Target, UPF0102 protein AAW31_03740: MKGSDAEHLAALFLQRQHLVLLEKNYRCRFGEIDLIMQEGTSLVFVEVRMRSNNYFGGAAASITTSKQRKLIRAARHYLSRLYTTPPCRFDAVLLTGHHDPEIEWIRDAFGE

Starting minibinder: MFKEKSKELRERFLKILNEKVEKARKSGASAEETTKALFAASSKLFAEYGLSLEEIVEFLQEVQGEKLTPQQKYFVGALLNAYLKAAQ

Here is the predicted structure of the unmutated complex.
Amino acid sequence: MKGSDAEHLAALFLQRQHLVLLEKNYRCRFGEIDLIMQEGTSLVFVEVRMRSNNYFGGAAASITTSKQRKLIRAARHYLSRLYTTPPCRFDAVLLTGHHDPEIEWIRDAFGE
Amino acid sequence: MFKEKSKELRERFLKILNEKVEKARKSGASAEETTKALFAASSKLFAEYGLSLEEIVEFLQEVQGEKLTPQQKYFVGALLNAYLKAAQ
């Protein structure tokens, strides 16, 4: 399964949970964000992760400190384009499998 | 929805969106205050065109697919949430 397919499936899943999609694959000089969603008045920055199986029981699902820092910097760049300061959070969506992946949505996957 | 009416509705909605967002930027109005003003103005517009709630949601989703600034997208998203909540 390609990364773009995983991002598409994650977006559809979150939209069924009544989140609004604002951006896909947001890129800036500080990093990139897979999905930028909106739940109510809150911005939700989403990291989409793929796994072929649960070989390590999800151990590979952890977002490294380096990746977290890049995500935070990219989110701050996105927020700098707004004159408002909406609440925000970082979520993760984990897809496991190939043709009909299991989807796990982790709210508030990491802080800042 | 007819192409001509759809284009006219879109142009009028984007004008309202631009006006409310710019006014909020200049006045420092909160996102909540701005969303309320946008909801009031847009509901009058949508009523003029006889849109059902489903049609309003579909329209706003189409607008989200257009080239908007991040601030405009945020307020369209907030407006979408307001219309969905009003249906409950």

All structures and effects on binding described here come from computation, and none has been measured.

## Design 1

Q71->L/L80->F is predicted to bind worse than the starting design, which remains the parent. In binder helix 4, Q71 packs against target L82, Y83 and T84, hydrogen-bonding to the backbone of the last two and to the T84 side chain. Leucine cannot make these bonds, a likely cost. F80 meets target V20 just as L80 does, while binder N81 loses its bond to target G40.

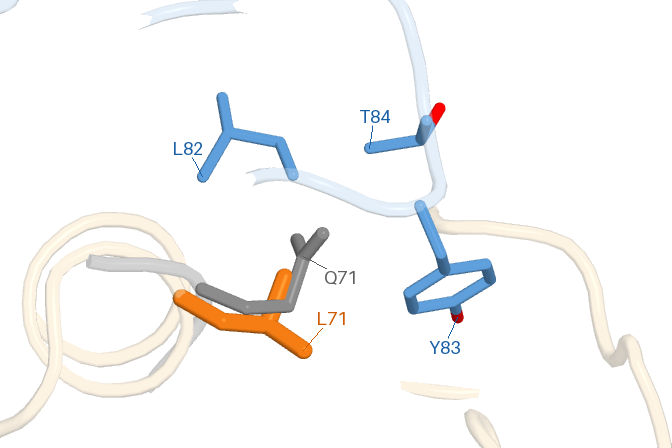
Q71->L beside target L82, Y83 and T84, with the old side chain gray, the new one orange and target residues blue. The close-ups each come from a single predicted structure, whose polar contacts are dashed; the text counts only contacts that most of the models share.

## Design 2

A24->V/Q71->W underperforms the parent in silico. Tryptophan, like leucine, rests on target L82 and Y83 without glutamine's hydrogen bonds, suggesting that bulk cannot replace a well-placed amide. V24, in helix 1, only grazes the target.

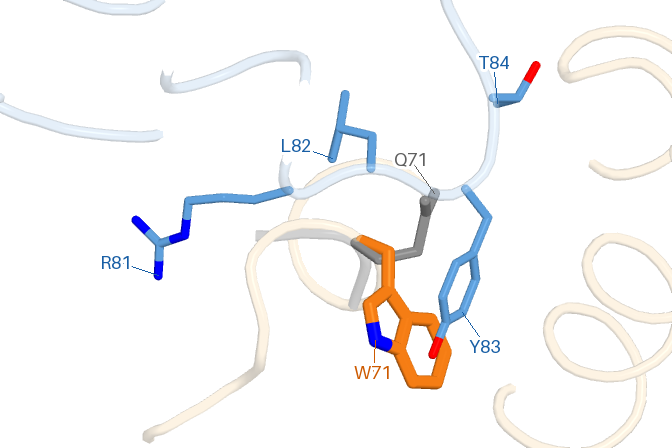
Q71->W with target R81, L82, Y83 and T84.

## Design 3

A24->L/Y74->E is strongly disfavored by the calculation. The parent's Y74, in helix 4, lies against target Q38, T41, L43 and P86 and hydrogen-bonds to the T41 backbone. A charged glutamate probably suits this partly nonpolar site poorly, but the variant has no reliable pose from which to read contacts.

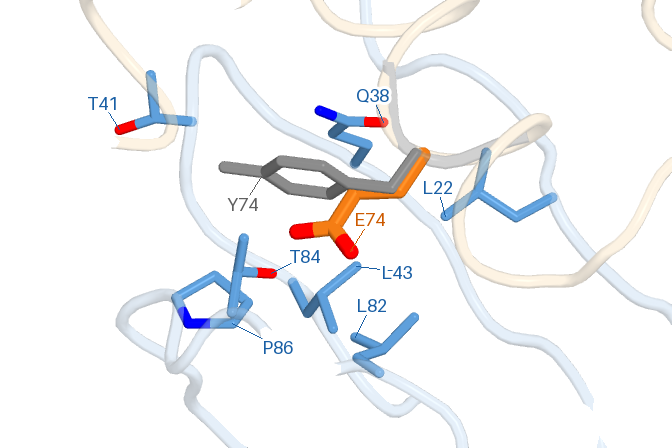
Y74->E laid onto the parent's pose, with target residues including Q38, T41, L43 and P86.

## Design 4

With E62->A/Y74->F, the modelled interface deteriorates. Phenylalanine keeps the ring packing and the main-chain bond to target Q38, but lacks the hydroxyl that reaches the T41 backbone. Binder Q71 and N81 also lose bonds, to target T84 and G40. Position 62, in helix 3, has no lasting target contact, so the hydroxyl is the likelier cause.

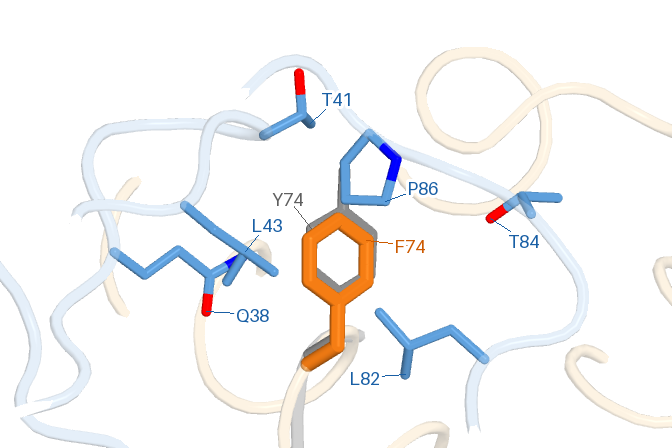
Y74->F among target residues including Q38, T41, L43 and P86.

## Design 5

Q64->L/Y74->G is predicted to bind much worse. Glycine gives up the tyrosine's packing and hydrogen bonds, only brushing target L22 and Q38, and may also loosen helix 4. Position 64, in helix 3, skims the target strand around V20 and L22 with either side chain, so the missing ring probably matters more.

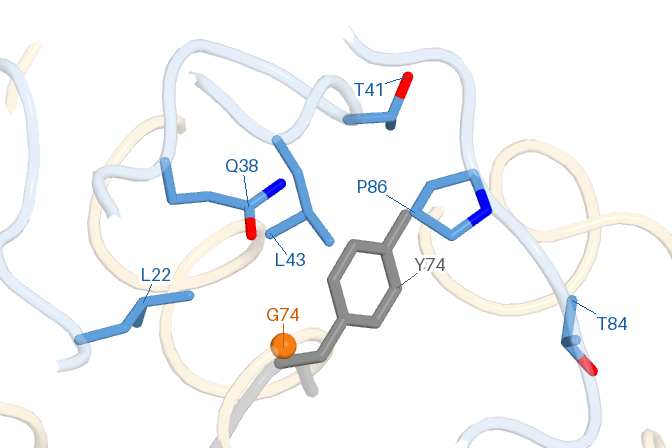
Y74->G with target L22, Q38, T41, L43, T84 and P86.

## Design 6

P70->L/Y74->L is predicted to destabilize the complex severely, and the binder cannot be placed with confidence. In the parent, P70 of helix 4 sits against target R81. Leucine at 74 offers neither a flat ring nor a hydroxyl, so hydrophobicity alone may be insufficient, although the proline's loss could contribute too.

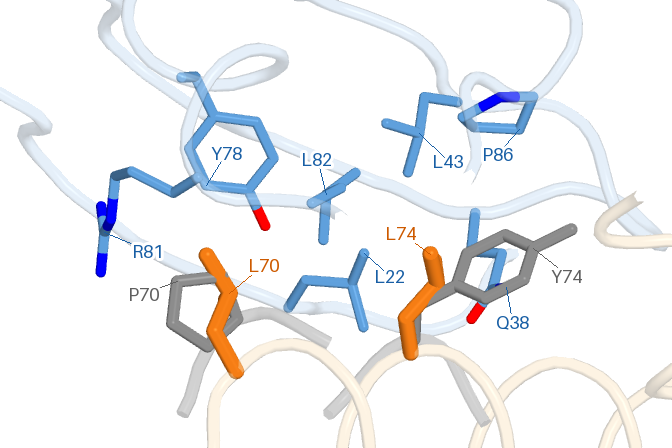
P70->L/Y74->L with target residues including Q38, L43, R81 and P86.

## Design 7

L84->Y/A86->L is predicted to bind better and becomes the parent. Neither original residue, late in helix 4, has a steady target contact. The longer, aromatic Y84 now reaches target H18, and binder Q64 settles against target V20. L86 stays clear of the target. The new ring contact plausibly explains the gain, though the edits are not tested separately.

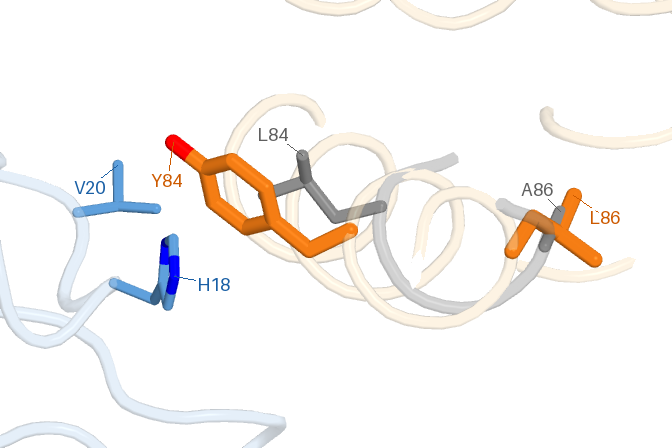
L84->Y/A86->L with target H18 and V20.

## Design 8

F2->P/Y74->F underperforms the new parent by a wide margin. F74 again keeps its packing but loses the bond to the target T41 backbone. Binder Q71 stops packing on target T84, while binder Q88 gains a bond to target H18. Position 2, in the N-terminal loop, makes no steady contact. The contacts do not explain why the drop exceeds that in design 4.

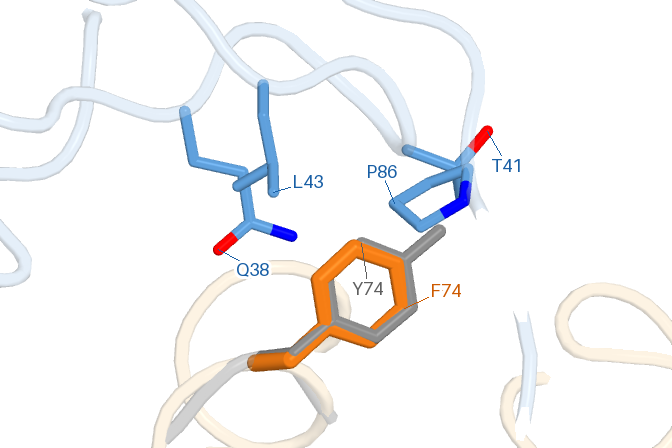
Y74->F with target Q38, T41, L43 and P86.

## Design 9

The calculation disfavors A24->L/K73->Y. The parent's K73, in helix 4, forms a salt bridge with target E23 and a hydrogen bond to the L22 backbone; uncharged tyrosine keeps neither. L24 gains packing on target Y83 and T84, but binder V21 loses its backbone bond to Y83 as nearby contacts shift. The added packing apparently cannot offset the lost polar interactions.

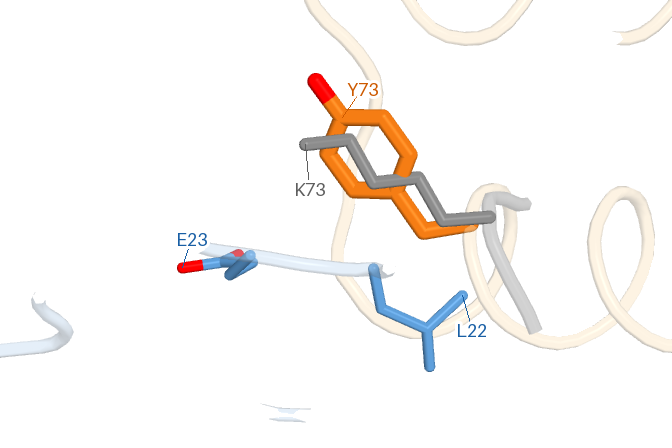
K73->Y beside target L22 and E23.

## Design 10

The modelled interface deteriorates sharply with Q64->Y/N81->Q. Y64 spreads over target V20, L21 and L22, bonding to the backbone of the last two. In helix 4, Q81 keeps asparagine's bond to the target G40 backbone and adds one to Q38, but packs on V20 and E39 instead of G40. Binder Q71 loses its packing on target T84. These mostly richer contacts do not account for the result.

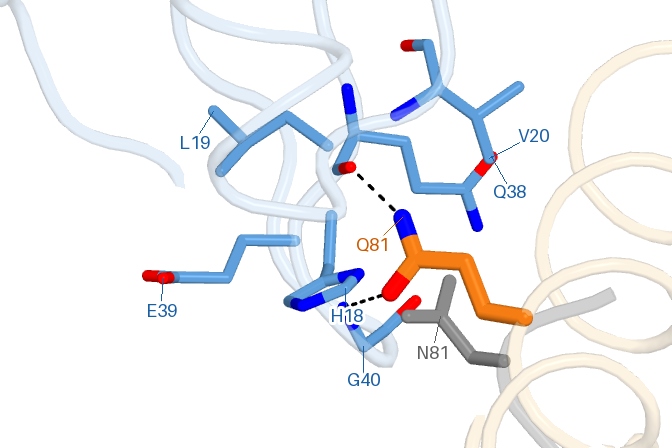
N81->Q with target residues including V20, Q38, E39 and G40.

## Design 11

E32->D/Q64->M outperforms the parent in silico and takes its place. M64 packs on target L22, whereas the glutamine lay against V20. A flexible, nonpolar side chain may fit this hydrophobic strand well. D32, in helix 2, comes into faint contact with target T41, and its share of the gain is unknown.

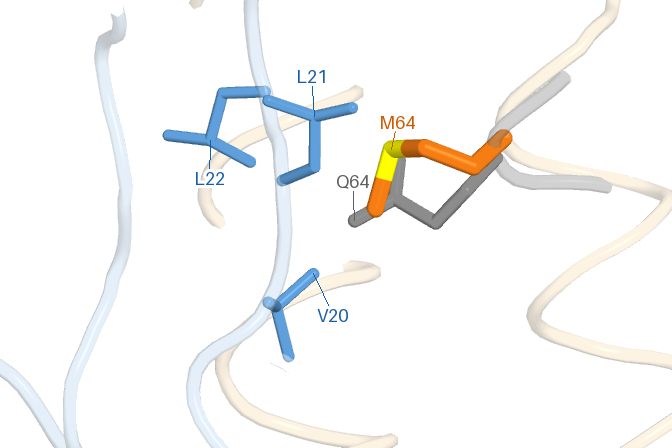
Q64->M beside target V20, L21 and L22.

## Design 12

Y74->F/F75->E is predicted to bind far worse, with no dependable pose. The hydroxyl that bonds to target T41 is removed again, and a charge replaces the neighboring helix 4 phenylalanine, which lightly touches target Y83 and T84 in the parent. That charge may compound the loss or disturb the binder's own packing.

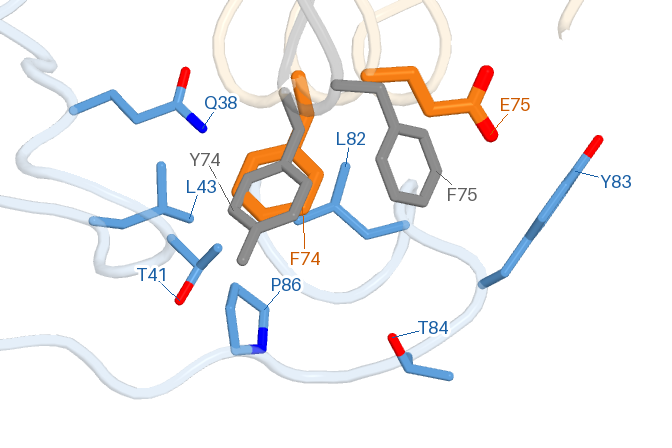
Y74->F/F75->E with target residues including T41, L43, Y83 and T84.

## Design 13

A40->E/V57->I leaves predicted binding essentially unchanged, and the parent is kept. These positions, in helices 2 and 3, have no persistent target contact before or after, which fits the neutral result.

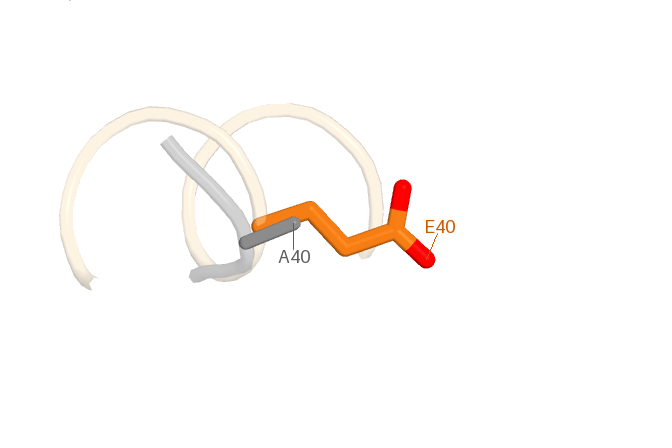
A40->E, with no target residue close enough to be drawn.

## Design 14

V21->M/Q71->H is predicted to destabilize the complex greatly. In helix 1, M21 preserves the backbone bond to target Y83. H71 packs only on Y83 and makes none of glutamine's hydrogen bonds, and binder P70 loses contact with target Y78. Histidine is polar, so this target loop seems to need glutamine's particular reach and geometry.

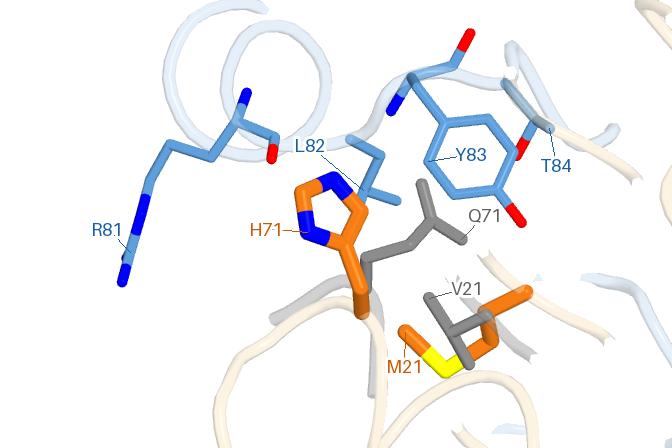
V21->M/Q71->H with target R81, L82, Y83 and T84.

## Design 15

The calculation heavily disfavors L80->M/N81->R and finds no trustworthy pose. In the parent, L80 covers target V20 and N81 nestles against G40, bonding to its backbone. Arginine, like glutamine in design 10, may be too long for that close approach, but neither change at 81 is tested alone.

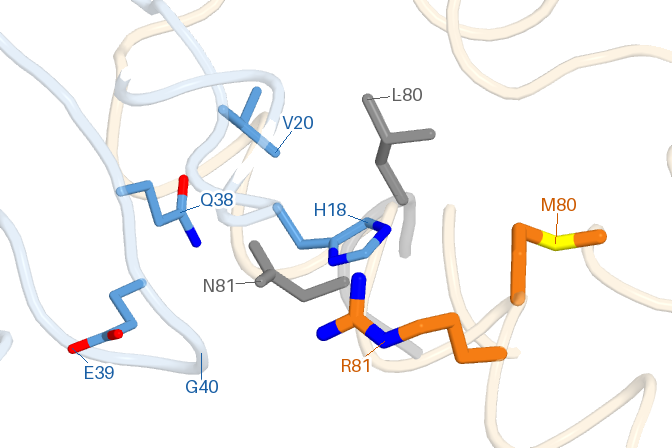
L80->M/N81->R laid onto the parent's pose, with target H18, V20, Q38, E39 and G40.

## Design 16

G77->D/Q88->E underperforms badly in silico, and its placement is uncertain. The parent's G77, in helix 4, faces target V20 and Q38 with only slight contact, and the terminal Q88 grazes target H18. Aspartate may crowd the interface and bury a charge where glycine leaves room, though the added charge at 88 could also matter.

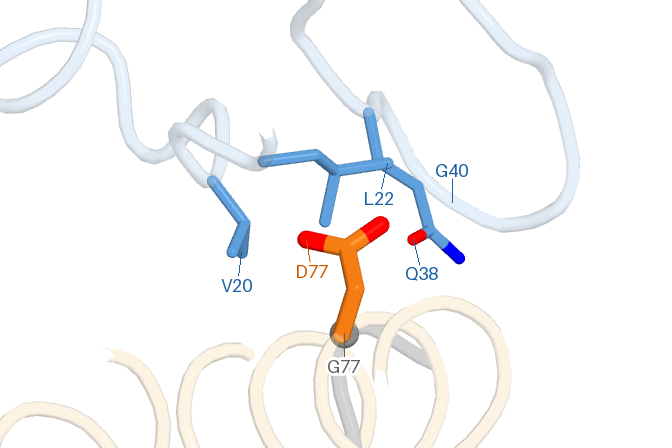
G77->D laid onto the parent's pose, with target V20, L22, Q38 and G40.

## Final design

Design 11 is the best overall, carrying E32->D/Q64->M/L84->Y/A86->L. It has a confidently modelled interface and is predicted to bind far better than the start.

Final sequence: MFKEKSKELRERFLKILNEKVEKARKSGASADETTKALFAASSKLFAEYGLSLEEIVEFLQEVMGEKLTPQQKYFVGALLNAYYKLAQ

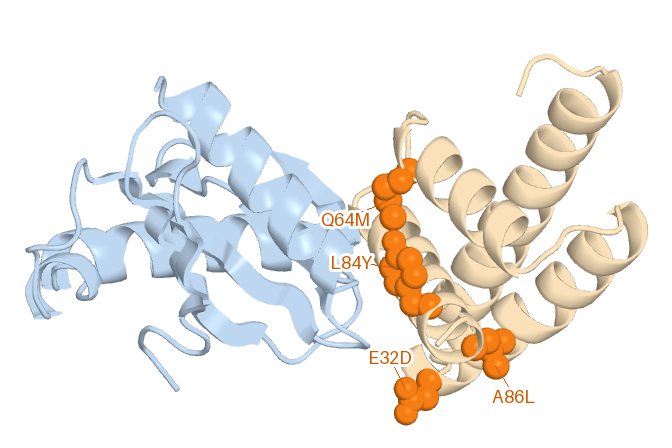
The whole final complex, with the target pale blue, the binder pale orange and side chains that differ from the start as orange spheres.

## What the target wants

The predictions favor an interface carried by binder helix 4. Position 74 calls for tyrosine, with its ring against target Q38, T41, L43 and P86 and its hydroxyl at the T41 backbone. Position 71 calls for glutamine, bonding to the target loop at Y83 and T84. The calculation also favors retaining a positive K73 opposite target E23, a short amide at 81 against target G40, L80 on target V20 and P70 on target Y78 and R81. From helix 1, V21 and R25 engage target Y83.

The predicted gains come with new packing at the edges: tyrosine at 84 on target H18 and methionine at 64 on target L22. Because all edits come in pairs, these assignments remain inferences. The predictions argue against replacing Y74 or Q71, trading the K73 salt bridge for bulk, lengthening N81, or putting acidic residues at 75 or 77.